# Side-chain preferences of a nanobody interface with a DUF1934 protein

The surface covered by the binder consisted of β-strands rich in tyrosine, leucine and methionine, bordered by loops carrying glutamates and other polar residues. It belonged to a DUF1934 domain-containing protein from Bacillaceae, and the binder was a 125-residue nanobody (VHH). All structures and binding outcomes described here were computed, and none was measured.

Target sequence: MTVETRTSIPVKIHLKTTIDHGEEAETYELTLFGEYYQKEQAAFLKYEELLQEGSIQTVVKVKEQEALILRSGSIKMRLAFDLENEKAGSYEGEYGTLLLTTKTKSLENRKNDSGRLSGKFILKYDLKMQGSIVGTYEMVLEYKEVSE

Starting nanobody: QVQLVESGGGSVQAGGSLRLSCAASGQTASLFAMGWFRQAPGKEREGVAALNVHLGGKYYADSVKGRFTVSLDNAKNTVYLQMNSLKPEDTALYYCAATGMVNVVPLDPGSYDYWGQGTQVTVSA

Predicted complex (target, then binder):
Amino acid sequence: MTVETRTSIPVKIHLKTTIDHGEEAETYELTLFGEYYQKEQAAFLKYEELLQEGSIQTVVKVKEQEALILRSGSIKMRLAFDLENEKAGSYEGEYGTLLLTTKTKSLENRKNDSGRLSGKFILKYDLKMQGSIVGTYEMVLEYKEVSE
Amino acid sequence: QVQLVESGGGSVQAGGSLRLSCAASGQTASLFAMGWFRQAPGKEREGVAALNVHLGGKYYADSVKGRFTVSLDNAKNTVYLQMNSLKPEDTALYYCAATGMVNVVPLDPGSYDYWGQGTQVTVSA
């Protein structure tokens, strides 16, 4: 039996983020390939966005009542989520660090592994910057195991 | 270093629409905010619309709310300004601006480090 610290499963990811700015809501969609793995009691989704100048890697960590989104590469950003508590986060730009706060409104994580792995993660939250609400966000992340 | 190039300006009758584009190049991944500013002859440059690049916040001057929409295509590093229901008072030279500074005041031109050359918008009665 080989010792494995984690087993990574290639997945196709469809990410849809809706941002409500008060007057209008905007939707951003991405479809890309990434990895799913489990470690201890958490599920992880990892993917990379290629930019014209550099790239951004994202890791989404999901637990029963918590989540963490880490973005790194051309930027560095940390968003933490907890259904019961506001969480501190950060955006580290080249010219300074911004304190962020999330207020999680809902967090739903659904996994189906009776066959090919698939699942859906839904996260709704308010994002604050320096005490003021930037917007209300809904992130819907769907993933499905790829064959081959 | 970031370079900004505007396009899409022109002449239109009142009530018409125009869409401005601003292509960003260079070290664009470090940008935090981008925005549109305008300057009419004899007036100070004023903020029109701005957004946070990676956080998605959007900001509009009261005079353009409901008529103008700012948006970003991250894959192309291009910010747009959709201008609908144009009025003669919208006539101005329109500038794209950007900054990597996180302490930006979104509609304050003094908060921005990088500027384009501008594109003229003329709205006739």

Residues are numbered sequentially along each chain, not by an antibody scheme. Each variant was made from the best nanobody so far, called the working design, and compared with it.

## CDR1 and its neighbours

The first variant was S30G+F32Y. Binder S30 had rested against target E94 and formed a hydrogen bond with it, while binder F32 had lain on target Y91 and L98. Versus the working design, this variant was predicted to be a much weaker binder, and it could not be placed reliably on the target. Glycine removes the serine hydroxyl, and tyrosine brings a hydroxyl to a largely nonpolar contact. Either could have been responsible, and the pair was dropped.

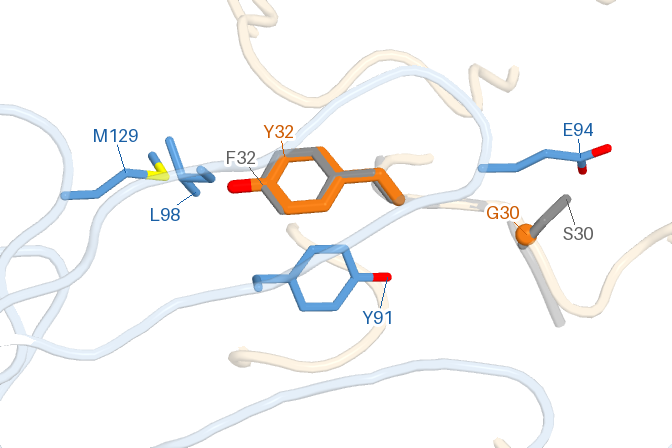
S30G+F32Y overlaid on the earlier design's pose near target Y91, E94, L98 and M129, with old side chains in gray, new ones in orange and target residues in blue. The close-ups each come from a single predicted structure, whose polar contacts are dashed; the text goes by what most predictions agree on, which may be fewer bonds.

F32I changed only the ring that had contacted target Y91 and L98. With this edit, the nanobody ranked far below the working design in predicted binding, and no dependable binding geometry emerged. Isoleucine is hydrophobic but shorter and branched near the backbone, so the position probably depended on the reach and flat face of phenylalanine.

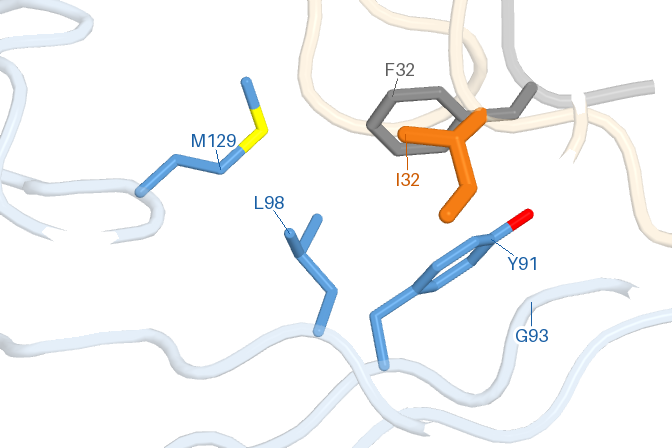
F32I shown with target Y91, G93, L98 and M129.

S30A+F32Y again replaced the serine bonded to target E94 and the ring lying on target Y91 and L98. The prediction classed the pair as strongly affinity-reducing, and the nanobody's placement was uncertain. Alanine fared no better than glycine, which argued against glycine's flexibility as the sole cause. Both pairs removed the serine hydroxyl and introduced tyrosine, however, so those effects remained entangled.

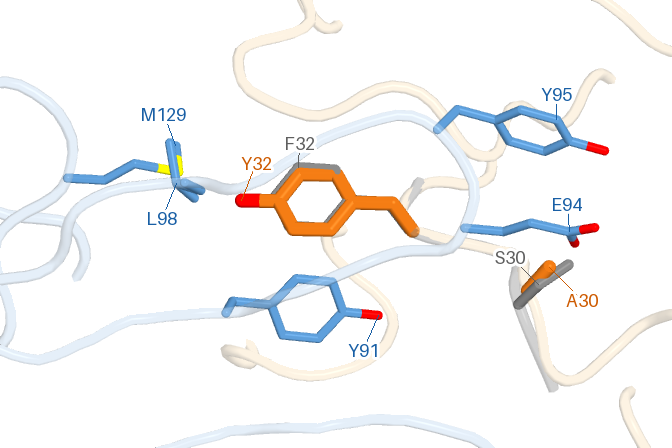
S30A+F32Y overlaid on the earlier design's pose near target Y91, E94, Y95 and L98.

L31P+N52D altered a CDR1 leucine that had grazed target Y91 and a CDR2 asparagine that had grazed target M129. On evaluation, this variant was expected to bind far more weakly than the working design. No trustworthy complex was obtained. Proline may have distorted CDR1, or aspartate may have placed a charge in nonpolar surroundings. The starting sequence remained the working design.

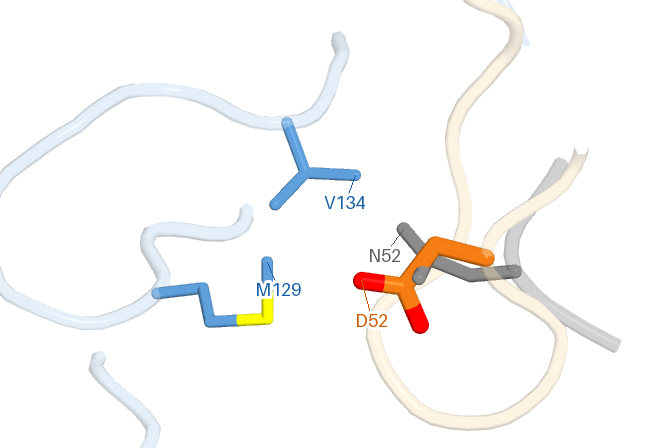
N52D overlaid on the earlier design's pose beside target M129 and V134.

## CDR3 and the target's Y95 loop

G100A added a methyl group to a binder residue that had only brushed target Y95. Versus the working design, the G100A variant was predicted to be the stronger binder. The alanine sat against the tyrosine, and binder framework residue K65 gained a contact with target E23. The methyl probably filled a small gap beside the ring and may also have made CDR3 less flexible. G100A was carried forward.

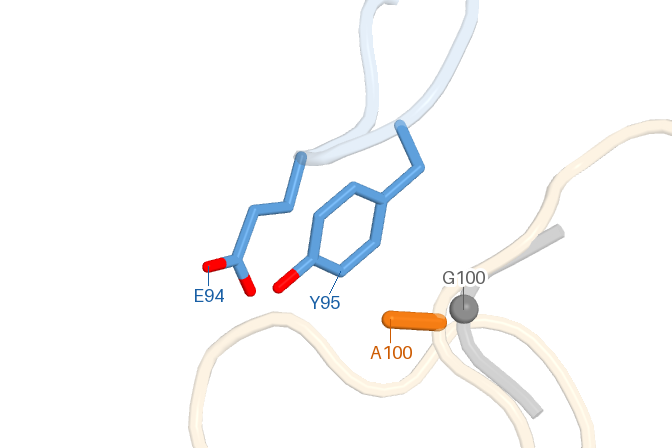
G100A beside target E94 and Y95.

## CDR2 and the strand surface

L55F enlarged a binder leucine that had nestled against target Y91, L100 and M129, with a backbone hydrogen bond to target Y137. With L55F, predicted binding fell far below that of the working design, and the edit was set aside. The variant had no reliable placement, so no new contacts could explain the loss. One possibility was that CDR2, with the sequence it then had, could not seat the larger ring.

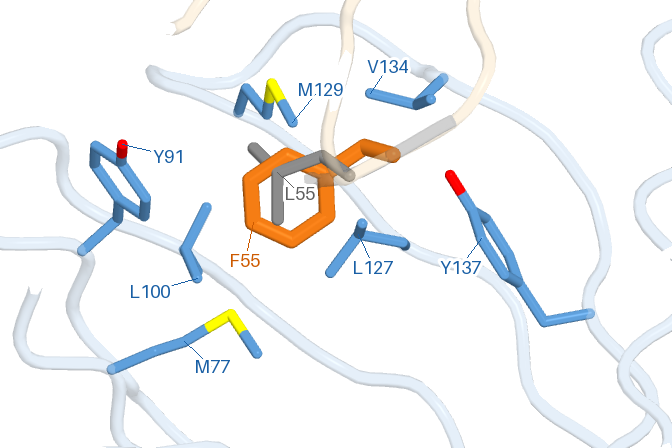
L55F among target M77, Y91, L100, L127, M129 and Y137.

A29L+K58Y combined edits in CDR1 and CDR2. Binder A29 had lain at the edge of contact with target L51, E53, S74 and I75. Binder K58 had rested on target H21 and E26, forming a salt bridge with the latter. The pair was classed as strongly affinity-reducing in the prediction, which gave no credible bound arrangement. Tyrosine cannot supply the positive charge of that bridge, and leucine may have crowded the target, but neither effect was isolated.

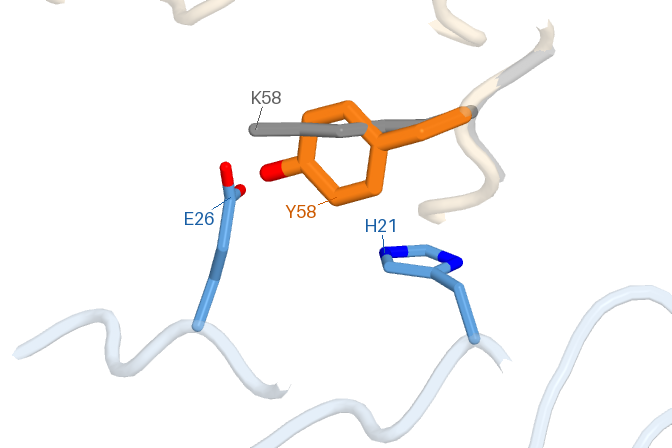
K58Y overlaid on the earlier design's pose beside target H21 and E26.

N52L+G57L placed leucines at two CDR2 positions. Binder N52 had made glancing contact with target M129 and V134, as had binder G57 with target H21, V134 and Y137. This variant was computed to bind far more strongly than the working design, and both edits were kept.

Binder L57 lay against target H21 and V134, whereas binder L52 had no persistent partner. The backbone hydrogen bond of binder G56 moved from target H21 to Y28, and the backbone of binder K58 bonded to H21 instead. Binder L55 lost its contacts with target Y91 and L100. Leucine at position 57 plausibly filled space left by glycine and reseated the loop, although the gain could not be assigned to either edit alone.

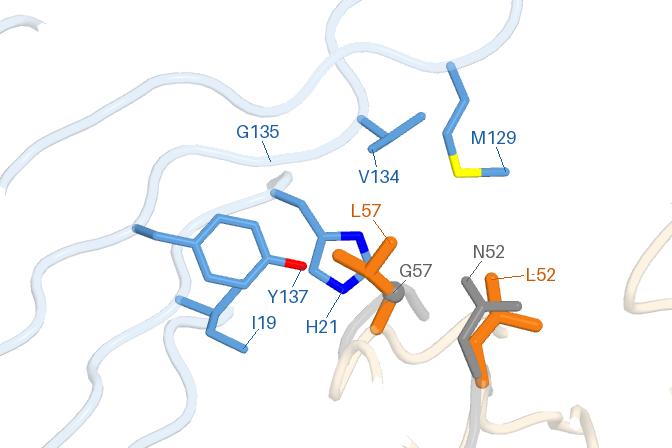
N52L+G57L with target I19, H21, M129, V134 and Y137.

## CDR3 near target L98 and Q130

V104Q replaced a binder valine that had made no consistent contact with the target. Versus the working design, this variant was predicted to be about an equally good binder. The glutamine reached target L98 and Q130. Elsewhere, binder L55 met target M77, the backbone of binder H54 bonded to target R71, and binder V102 and target Y95 formed a hydrogen bond between their backbones. These additions did not explain the unchanged outcome, and the edit was not retained.

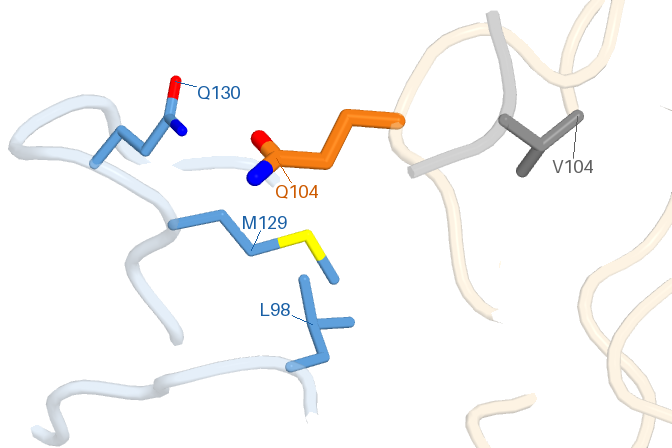
V104Q beside target L98, M129 and Q130.

## Contacts in and around CDR2

L31M+L57V changed the binder leucine that had skimmed target Y91 and the one that had rested on target H21 and V134. With these edits, the nanobody ranked below the working design in predicted binding. Binder M31 still only skimmed Y91, while binder V57 kept V134 but lost H21. The backbone hydrogen bonds of binder G56 and K58 disappeared, although binder L52 and K58 now leaned on target M129 and H21, respectively. Valine may have been too short to hold CDR2 in place, but a contribution from L31M was not excluded.

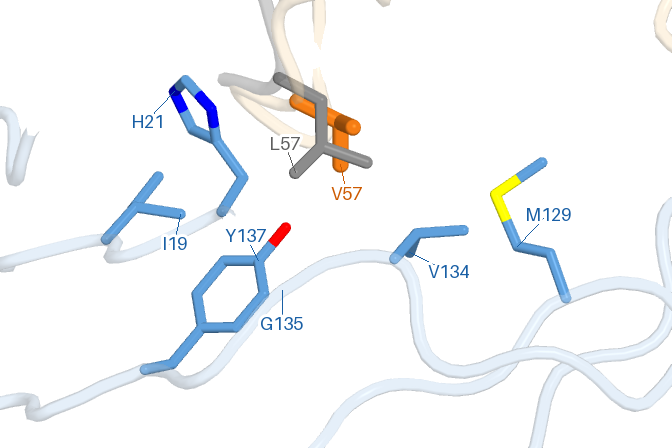
L57V with target I19, H21, M129, V134 and Y137.

H54V+L57T replaced the binder histidine lying against target I75 and Y91, along with the leucine spanning target H21 and V134. The computed effect was strongly affinity-reducing. Binder V54 kept the histidine's partners and added target M77, and binder L52 met target M129. Binder T57, however, only grazed target V134 and Y137, and binder G56 lost its bond to target Y28. This again fitted a need for a longer nonpolar side chain at position 57, though removing the histidine ring may also have mattered.

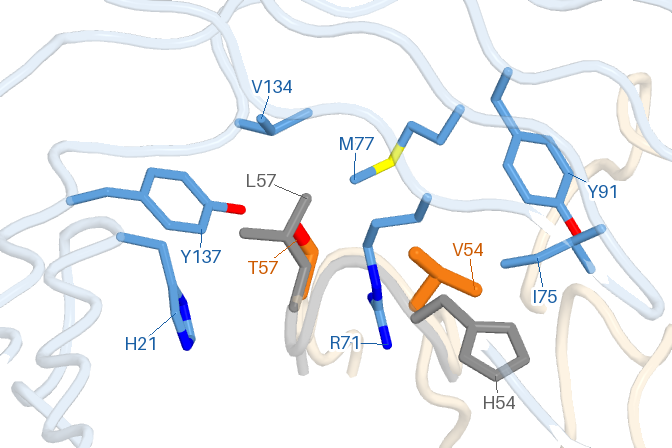
H54V+L57T with target H21, I75, M77, Y91, V134 and Y137.

L51M altered a binder leucine in marginal contact with target Y28. The variant was expected to bind about as strongly as the working design. The longer, flexible methionine settled against the tyrosine, but the contact may have been worth no more than the cost of ordering that side chain. Leucine was retained.

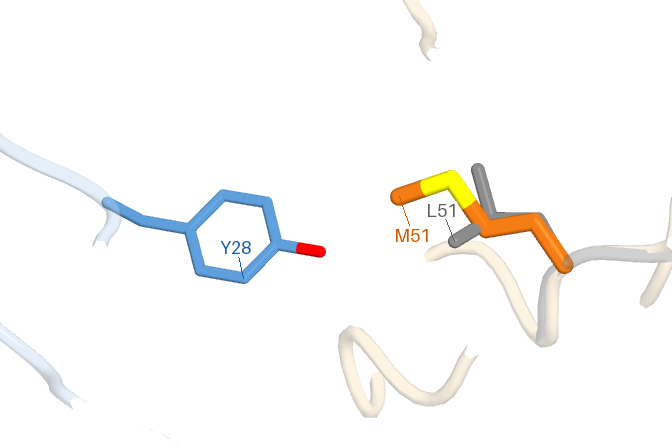
L51M beside target Y28.

G26E+L55F changed a CDR1 glycine that had brushed target E53 and the CDR2 leucine whose remaining contact was its backbone hydrogen bond to target Y137. Versus the working design, this variant was predicted to be the stronger binder, and both edits were carried forward.

Binder F55 kept the backbone bond and fitted against target M77, Y91, L100, L127 and M129, a hydrophobic cluster well suited to a phenyl ring. Binder E26 found no stable partner, yet CDR1 contacts changed. Binder Q27 bonded to the backbone of target E53, binder A29 met target L51 and made a backbone hydrogen bond to target S74, and binder S30 lost its bond to target E94. The contrast with the earlier L55F variant suggested that the ring depended on its context. N52L+G57L may have positioned CDR2 to admit it, although G26E could also have contributed.

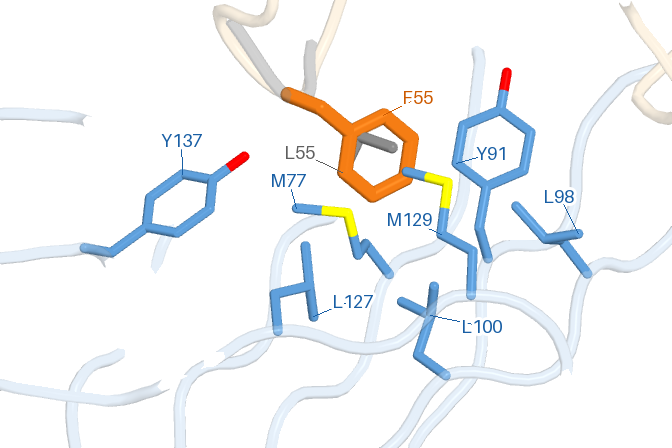
L55F with target M77, Y91, L98, L100, L127, M129 and Y137.

F55W enlarged the ring that had contacted target M77, Y91, L100, L127 and M129. With F55W, the nanobody ranked far below the working design in modelled binding. Tryptophan kept the same partners and the backbone bond to target Y137, while binder A29 lost its bond to target S74. So small a change in contacts did not readily explain so large a loss. The bulkier indole may have strained the fit.

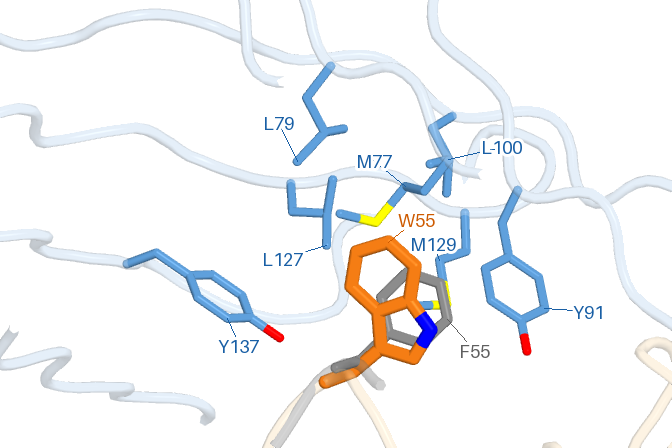
F55W among target M77, L79, Y91, L100, L127 and M129.

## The CDR3 edge and the CDR2 core

M101L replaced a CDR3 methionine that by then made only slight contact with target Y95. The prediction classed the edit as roughly affinity-neutral. Leucine touched the tyrosine just as lightly, suggesting that this position did not distinguish between the two similar side chains. The working design was unchanged.

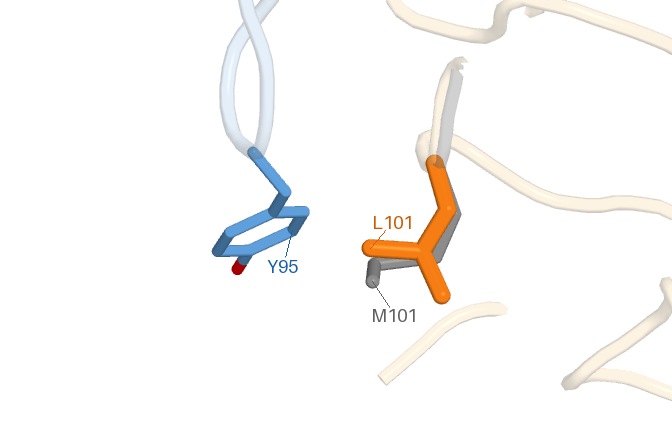
M101L beside target Y95.

F55L+L57G restored two starting residues, removing the ring from the target's hydrophobic cluster and the leucine from target H21 and V134. This variant was computed to bind far more weakly than the working design.

The nanobody shifted on the target. Binder L55 kept only target L100 and the backbone bond to target Y137, and binder G57 made only faint contacts. Binder A29 lost its hold on target L51 and S74, and binder G56 lost its bond to target Y28. New contacts from binder F32, L52 and K58 to target M129, V134 and H21, respectively, did not compensate. Binder F55 and L57, taken together, therefore appeared to anchor the interface.

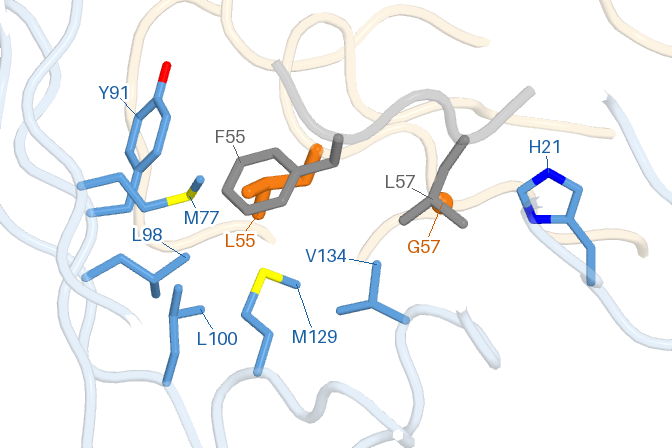
F55L+L57G with target H21, M77, Y91, L100, M129 and V134.

## The whole interface

The best design overall carried G26E+N52L+L55F+G57L+G100A. It was predicted to bind far more strongly than the starting nanobody, and its interface was modelled with confidence.

Final nanobody: QVQLVESGGGSVQAGGSLRLSCAASEQTASLFAMGWFRQAPGKEREGVAALLVHFGLKYYADSVKGRFTVSLDNAKNTVYLQMNSLKPEDTALYYCAATAMVNVVPLDPGSYDYWGQGTQVTVSA

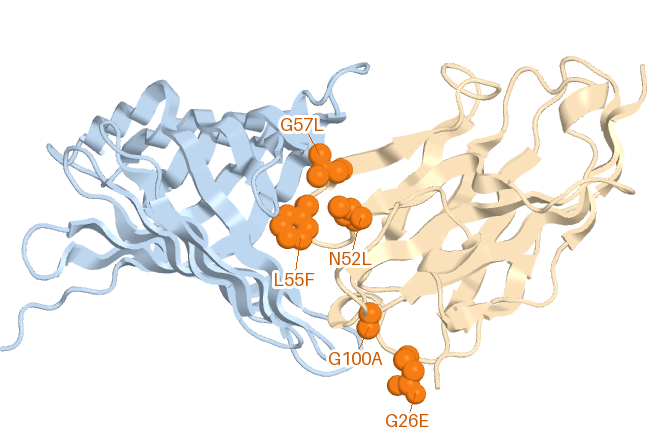
The final complex, with the target in pale blue, the binder in pale orange and side chains that differ from the start as orange spheres.

The predictions favored an interface built around CDR2, with phenylalanine at binder position 55 in the hydrophobic cluster and leucine at position 57 across target H21 and V134. That ring was favored only in a nanobody that also carried E26, L52 and L57. Backbone hydrogen bonds to target Y137, Y28 and H21 surrounded these contacts, flanked by binder H54 on target I75 and Y91 and by the salt bridge from binder K58 to target E26. Beyond CDR2, the predictions favored phenylalanine at binder position 32, against target Y91 and L98, and alanine over glycine at position 100, against target Y95.

The clearest choices to avoid were isoleucine at binder position 32 and tryptophan at 55. Shorter side chains at 57, tyrosine at 32, proline at 31, aspartate at 52, leucine at 29 and replacement of binder S30, H54 or K58 were also disfavored, though only as parts of paired edits. Extra contacts from binder positions 51 and 104 brought no predicted gain, so this target appeared to reward closely fitted nonpolar side chains more than a wider footprint.